# Shaping a nanobody against a STAS/SEC14 domain-containing protein

The starting design is a 119-residue nanobody that reaches its CDR3 loop in among the helices and strands of its target, a STAS/SEC14 domain-containing protein. All structures and binding effects described here come from computation, not measurement.

Target sequence: MIEIEEQNHPIVSVKFEGVATLEETEAYLSQFTDWLSREKPFGLILYRSNSEDGEDVDRAKQSHELVVRWAKQYKPQIAQYCMGMAVVSDLSQMSERQQQMAPKALGVLFGCPGQVFDNSTDAEQWLQQQLNQLN

Starting binder: QVQLVESGGGLVQPGGSLRLSCAASGSISIFALMGWYRQAPGEQRESVASMDSDGSAAYADSVKGRFTISRDNAKNTVALQMNSLKPEDTAVYYCHAWSATPIARVNYWGQGTQVTVSS

Modelled complex:
């Protein structure tokens, strides 16, 4: 299940329940493309719930590779308009080194600041700081 | 999909050396971490060595000074040079890669290669 919310622009959100399907992944990427097409700065918070690393491995790999291909295509626009990408999820499935490297992985892939959190409050505060740096 | 294939395992005397190699079927530049895990019979799989995209390496305490990880982005390979091998290094060694997007964190594993250190 995917939920998309834009009411709090410039902070927009996407919520995934369970391992994302290819259709849900395409919906996310289509919406992200639309936000980029508006040519206005925004921050993205993404919530992942009820999904364990290693669940539905083949589906997760397919969705992952679709995201990677899309991000390569849109990296210049992402760098220009997406001021930050915050991911809220259960961090206990990542090793300490993976937690340290996840922000960098997001940055290398998307070309914008990325960060991971275990709660929405810290994620929202971080995104607000990224957006305030434009002023 | 990216595939990882290990080579270089085998039987070796204590004090000997082996070089493990892992070939990826696609670009390894998108992986935030690549490295090696090992699993002895009846044990949990444990990290041995890992390297990030900047070339910074980390090692388990039990192998520091004896093992060296390297990666070659042009050849899409990761290698583990294992020196001064001990019987306790006996395990199946797995190549590992890790990549993260906002919607998925993906672990890629090779099939494993046996390393046996025995008199």
């Amino acid at each position: 299940m995917i939920e998309i919310e834009e009411q709090n622009h410039p902070i927009v959100s996407v919520k995934f329940e369970g391992v994302a399907t290819l259709e849900e992944t395409e919906a996310y990427l289509s919406q992200f493309t639309d936000w980029l097409s508006r040519e206005k700065p925004f921050g993205l918070i993404l919530y992942r719930s009820n999904s364990e690393d290693g669940e539905d491995v083949d589906r997760a790999k397919q969705s992952h590779e679709l995201v990677v291909r899309w991000a390569k295509q849109y990296k210049p626009q992402i760098a220009q308009y997406c001021m930050g990408m915050a991911v809220v999820s259960d961090l206990s499935q990542m090793s300490e080194r993976q937690q340290q490297m996840a922000p960098k992985a997001l940055g290398v892939l998307f070309g914008c600041p990325g960060q991971v959190f275990d709660n929405s409050t810290d994620a929202e505060q971080w995104l607000q700081q990224q957006l305030n740096q434009l002023n | 999909q990216v595939q990882l294939v290990e080579s270089g395992g085998g039987l070796v005397q204590p004090g000997g050396s082996l070089r493990l190699s892992c070939a990826a079927s696609g670009s390894i530049s998108i992986f935030a971490l690549m490295g090696w895990y090992r699993q002895a019979p009846g044990e949990q799989r444990e990290s041995v060595a890992s390297m990030d995209s900047d070339g910074s390496a980390a090692y388990a305490d039990s192998v520091k000074g004896r093992f060296t990880i390297s990666r070659d982005n042009a050849k899409n390979t990761v290698a583990l040079q294992m020196n001064s091998l001990k019987p306790e290094d006996t395990a199946v060694y797995y190549c590992h890669a890790w990549s993260a997007t906002p919607i998925a964190r993906v672990n890629y594993w090779g099939q494993g290669t046996q390393v046996t250190v025995s008199s």

Residues are numbered sequentially along each chain, without an antibody scheme. Binder P102 and I103 sit in largely hydrophobic surroundings, while S99, V106 and Y108 lie along the helix carrying target K61 and H64. CDR2 makes polar contacts with target R97 and K104. Each variant is built on the best design so far, called the reference, and compared with it.

## The tip of CDR3

Q: Binder P102 nestles against target L46, M85, V87, L106 and F110. Should we worry that P102→F might wreck binding?

A: Yes, binding is predicted to worsen greatly. Of those partners, phenylalanine keeps only L46. The site probably suits a compact ring, and proline's restricted backbone may also hold the loop in shape.

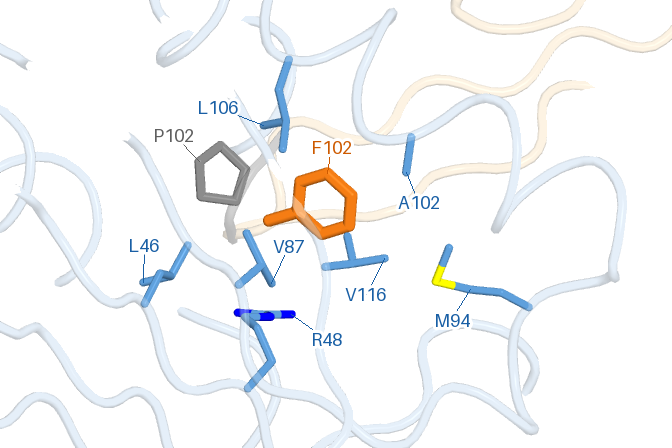
P102→F is shown with the old side chain gray, the new one orange, and target residues including L46, V87 and L106 blue. Only one of the repeated predictions is pictured each time, with dashes for its possible hydrogen bonds; a bond that most other predictions lack is treated as absent in the text.

Q: Binder A104 only grazes target R48, A60 and H64. Does the A104→Y variant hold on more tightly?

A: Seemingly not; its predicted grip loosens. Tyrosine hydrogen-bonds to the backbone of target A20 and lies against A60, S63 and H64, but binder I103 loses target S63 and V67. The large ring may gain its contacts by displacing its neighbor.

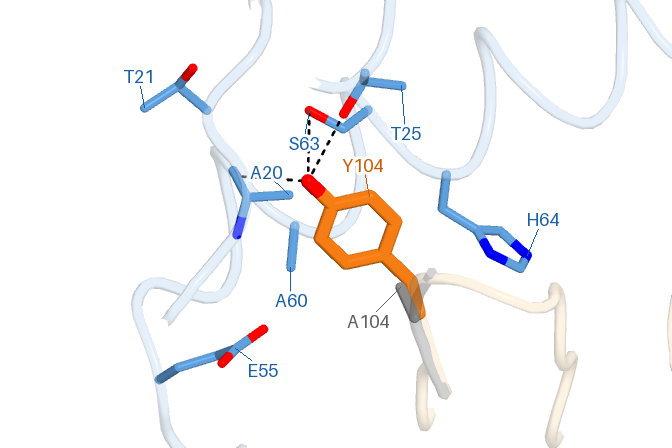
A104→Y is shown with target A20, A60, S63 and H64.

## CDR1, CDR2 and the CDR3 tip

Q: Binder I30 rests on target V68, and binder A57 brushes target R97. Does I30→T + A57→S make the binder stickier?

A: No, it is predicted to be about equally sticky, so the reference stays. Threonine hardly reaches V68, and serine has no lasting target contact. Neither original contact seems to contribute much.

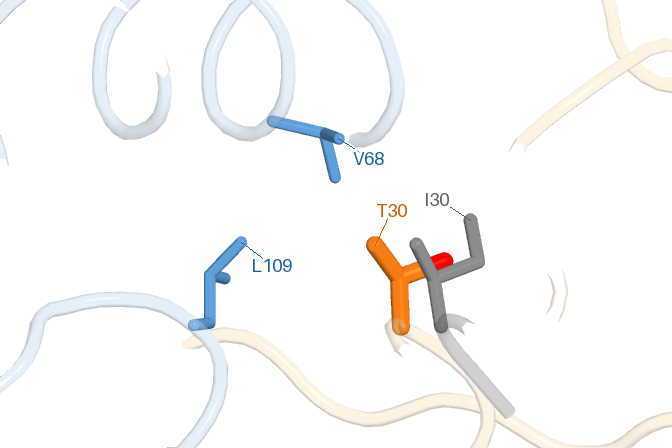
I30→T is shown with target V68 and L109.

Q: With binder A57 just within reach of target R97, does the A57→D variant bind more tightly than the reference?

A: No, about as tightly in the prediction, and the edit is dropped. Aspartate also only skims R97. An opposite charge nearby does not guarantee a salt bridge.

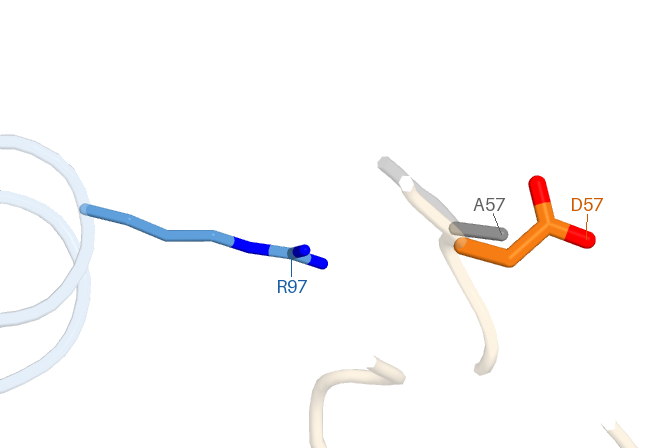
A57→D is shown with target R97.

Q: Binder S50 hydrogen-bonds to target R97, and binder P102 occupies the hydrophobic site around target L46 and F110. Could S50→N + P102→Y cost the binder some grip?

A: Yes, the computed grip loosens sharply. Asparagine still bonds to R97 and tyrosine retains proline's partners, so the contacts do not explain the loss. The phenylalanine result casts suspicion on replacing proline, although this pair cannot separate the two edits.

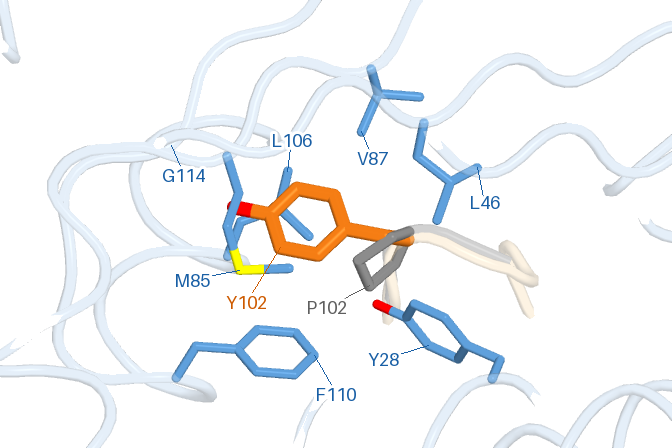
P102→Y is shown with target L46, M85, V87, L106 and F110.

## The flanks of CDR3

Q: Binder A100 makes only glancing contact with target H64, A105, L106 and L109. Does A100→F put binding at risk?

A: No, it is predicted to enhance binding, and this variant becomes the reference. Phenylalanine reaches target M94, A102, L106 and V116. It probably fills hydrophobic space that alanine leaves empty, shielding more nonpolar surface from water.

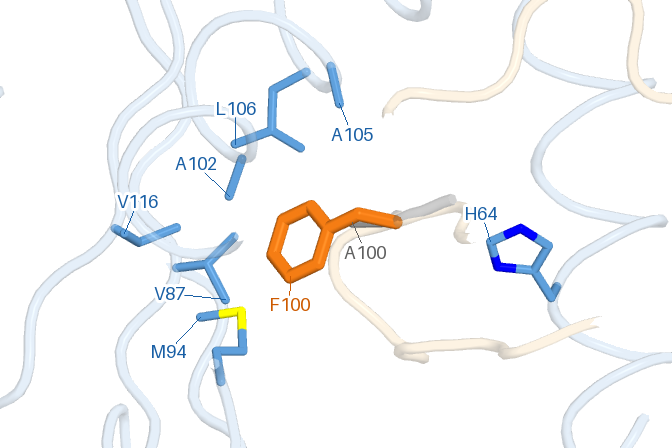
A100→F is shown with target M94, A102, L106 and V116.

Q: Binder S99 hydrogen-bonds to target H64, while binder N107 lightly touches target K61 and Q98. Does S99→I + N107→R give a firmer hold?

A: Seemingly not; the modelled hold is far weaker. Isoleucine touches H64 but cannot replace serine's hydrogen bond, and binder T101 loses its own bond to that histidine. Arginine only brushes target D53, K61 and Q98. Lost hydrogen bonds and added positive charge near K61 could both contribute.

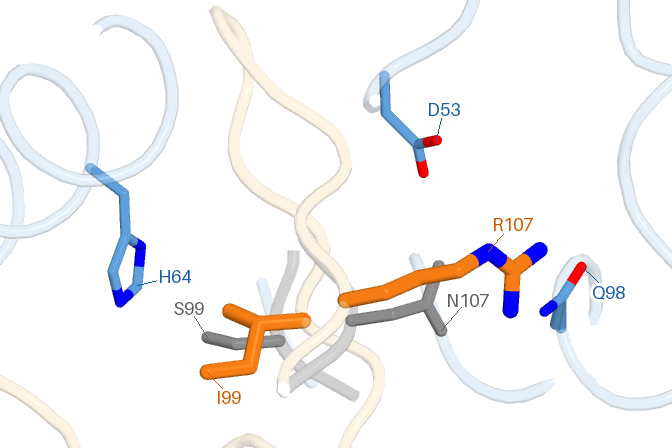
S99→I + N107→R is shown with target D53, H64 and Q98.

Q: In the reference, binder Y108 leans on target K61 and hydrogen-bonds to target E65. Does Y108→F make the binder stickier?

A: No, it is predicted to be less sticky. The ring still meets K61, but removing the hydroxyl removes the bond to E65. Binder T101 also loses its bond to target H64, suggesting that the tyrosine helps seat the loop along this helix.

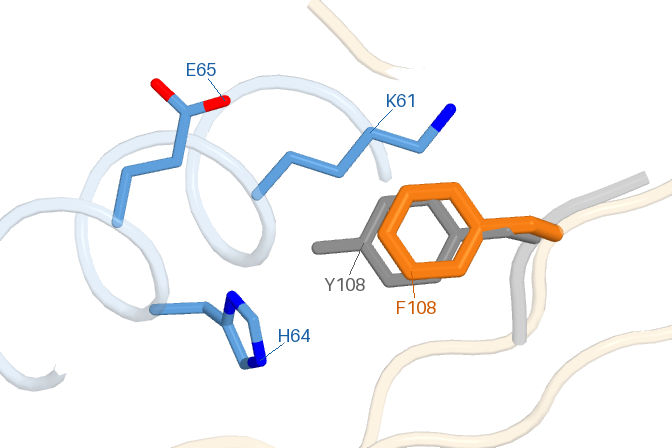
Y108→F is shown with target K61, H64 and E65.

## The two ends of CDR1

Q: Binder S27 touches target R69 and makes a backbone hydrogen bond to K72, while binder L33 lies against target R97 and M101. Does S27→P + L33→F bind more tightly than the reference?

A: No, predicted binding is about the same, and neither edit is kept. Proline has no steady partner, while phenylalanine keeps leucine's contacts and adds target Q98. Gains and losses may cancel.

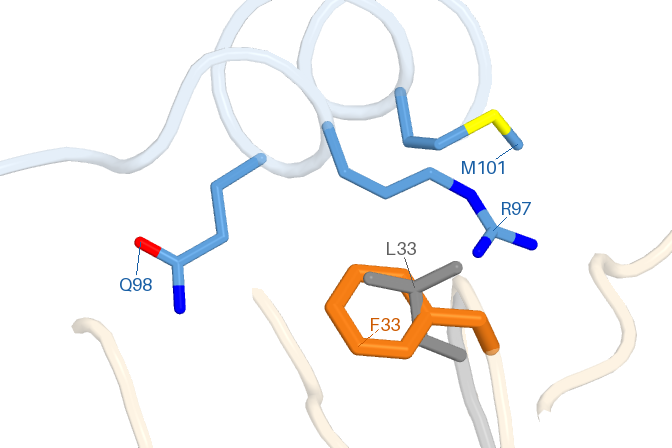
L33→F is shown with target R97, Q98 and M101.

## Around target K61 and H64

Q: Binder S99 offers its small hydroxyl to target H64. Could S99→Q, which keeps the position polar, cost some grip?

A: Yes, the predicted grip loosens. Glutamine touches H64 without hydrogen-bonding to it, and binder T101 loses its bond too, as in the isoleucine variant. Polarity alone appears insufficient; serine's short reach probably matters.

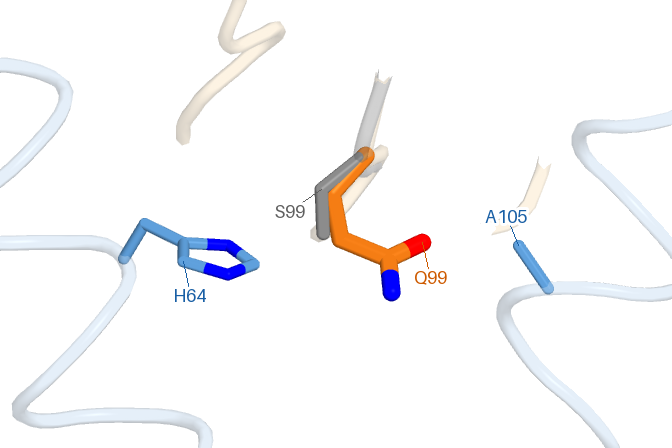
S99→Q is shown with target H64 and A105.

Q: Binder V106 sits against target K61 and H64. Should an edit as small as V106→T worry us?

A: Yes, binding is expected to worsen. Threonine leaves both partners and only grazes target A60, and binder Y108 loses its bond to target E65. Although the shapes are similar, a hydroxyl probably suits the nonpolar parts of these target side chains less well than a methyl does.

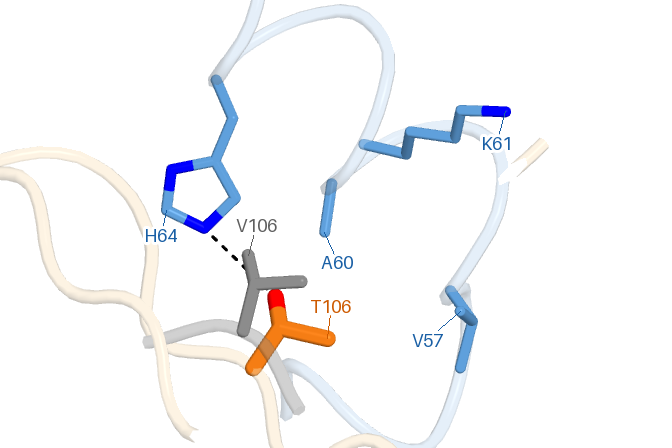
V106→T is shown with target A60, K61 and H64.

Q: Binder N107 has only faint contact with target K61 and Q98. Does the N107→K variant hold on more tightly?

A: Seemingly not; its computed grip weakens. Lysine merely brushes K61, so direct contacts explain little. Repulsion between the positive charges is plausible and would also fit the earlier variant with arginine here.

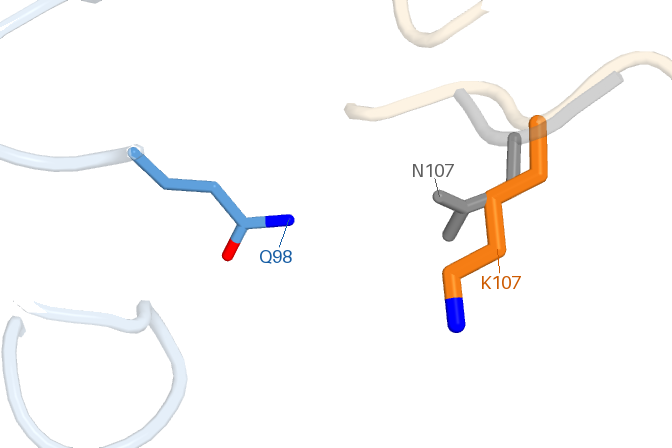
N107→K is shown with target Q98.

## Across the three loops

Q: Binder D52 rests on target M101, and binder N107 skirts target K61 and Q98. Does D52→S + N107→D make the binder stickier?

A: No, it is modelled as about equally sticky, and the reference stands. Serine keeps the M101 contact, and aspartate stays at the fringe of K61 without forming a salt bridge. Position 107 seems to tolerate negative charge better than positive, though the accompanying edit could mask an effect.

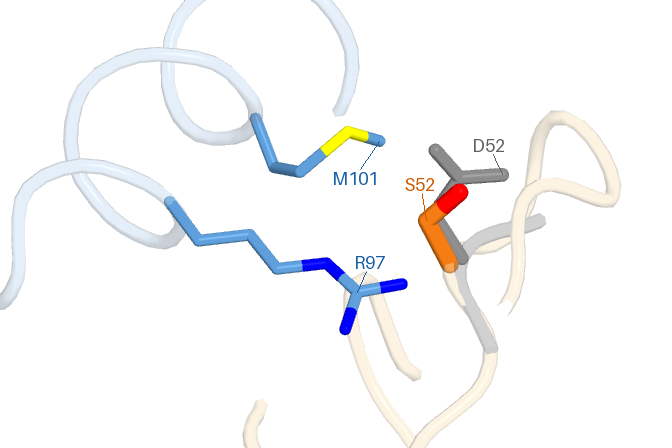
D52→S is shown with target R97 and M101.

Q: Binder S29 scarcely meets target K72. Binder I103 contacts target F16, T25, Y28, S63 and V67, and its backbone bonds to R48. Does S29→F + I103→V bind more tightly than the reference?

A: Yes, tighter binding is predicted, and both edits join F100 in the new reference. Valine keeps isoleucine's partners except T25 and R48, while F29 finds no stable target contact. Nearby, binder F31 gains target V68, A105 and V108. A resettling of CDR1 may explain the improvement, but neither edit can be credited alone.

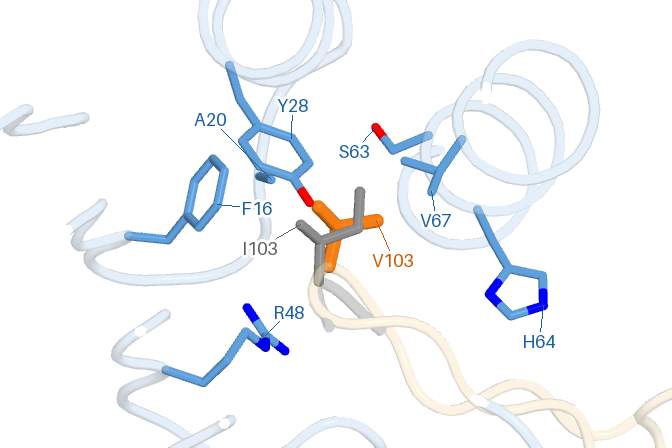
I103→V is shown with target F16, Y28, S63 and V67.

Q: Binder A32 just reaches target M101, and binder V103 sits among target F16, Y28, S63 and V67. Could A32→S + V103→Q cost some grip?

A: No, the predicted grip stays much as before, and the reference is unchanged. Serine remains marginal at M101. Glutamine loses Y28 but hydrogen-bonds to target S63 and, through its own backbone, R48. These bonds may offset the cost of placing an amide in a partly hydrophobic site.

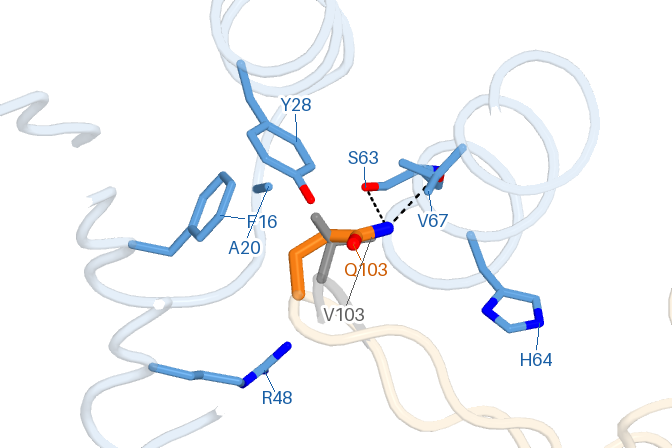
V103→Q is shown with target F16, R48, S63 and V67.

## The whole interface

The best design overall carries S29→F + A100→F + I103→V. It is predicted to bind far better than the start, and its interface is modelled with confidence.

Final binder: QVQLVESGGGLVQPGGSLRLSCAASGSIFIFALMGWYRQAPGEQRESVASMDSDGSAAYADSVKGRFTISRDNAKNTVALQMNSLKPEDTAVYYCHAWSFTPVARVNYWGQGTQVTVSS

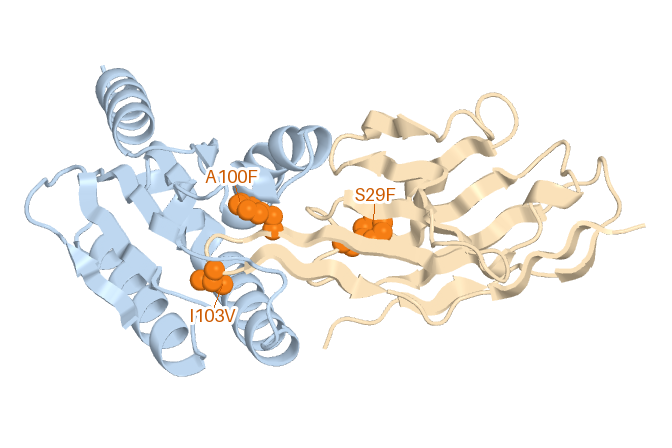
The final complex is shown with the target pale blue, the binder pale orange, and side chains that differ from the start as orange spheres.

The predictions favor an interface carried by CDR3, with bulk placed selectively. Binder position 100 benefits from phenylalanine reaching toward target M94, L106 and V116, whereas 102 does best with proline and 104 with alanine among the residues tried. Position 103 is more permissive, accommodating isoleucine, valine or glutamine.

Along the target helix bearing K61, H64 and E65, the predictions favor binder hydroxyls at S99, T101 and Y108, with nonpolar valine at 106. Around this core, binder F31 covers a hydrophobic patch and CDR2 meets target R97 and K104 with polar and acidic groups, while several edits in CDR1 and CDR2 appear tolerated. The changes to avoid, on these predictions, are aromatic rings at 102 or 104, larger side chains at 99, a polar substitute at 106, positive charge at 107 and loss of the hydroxyl at 108.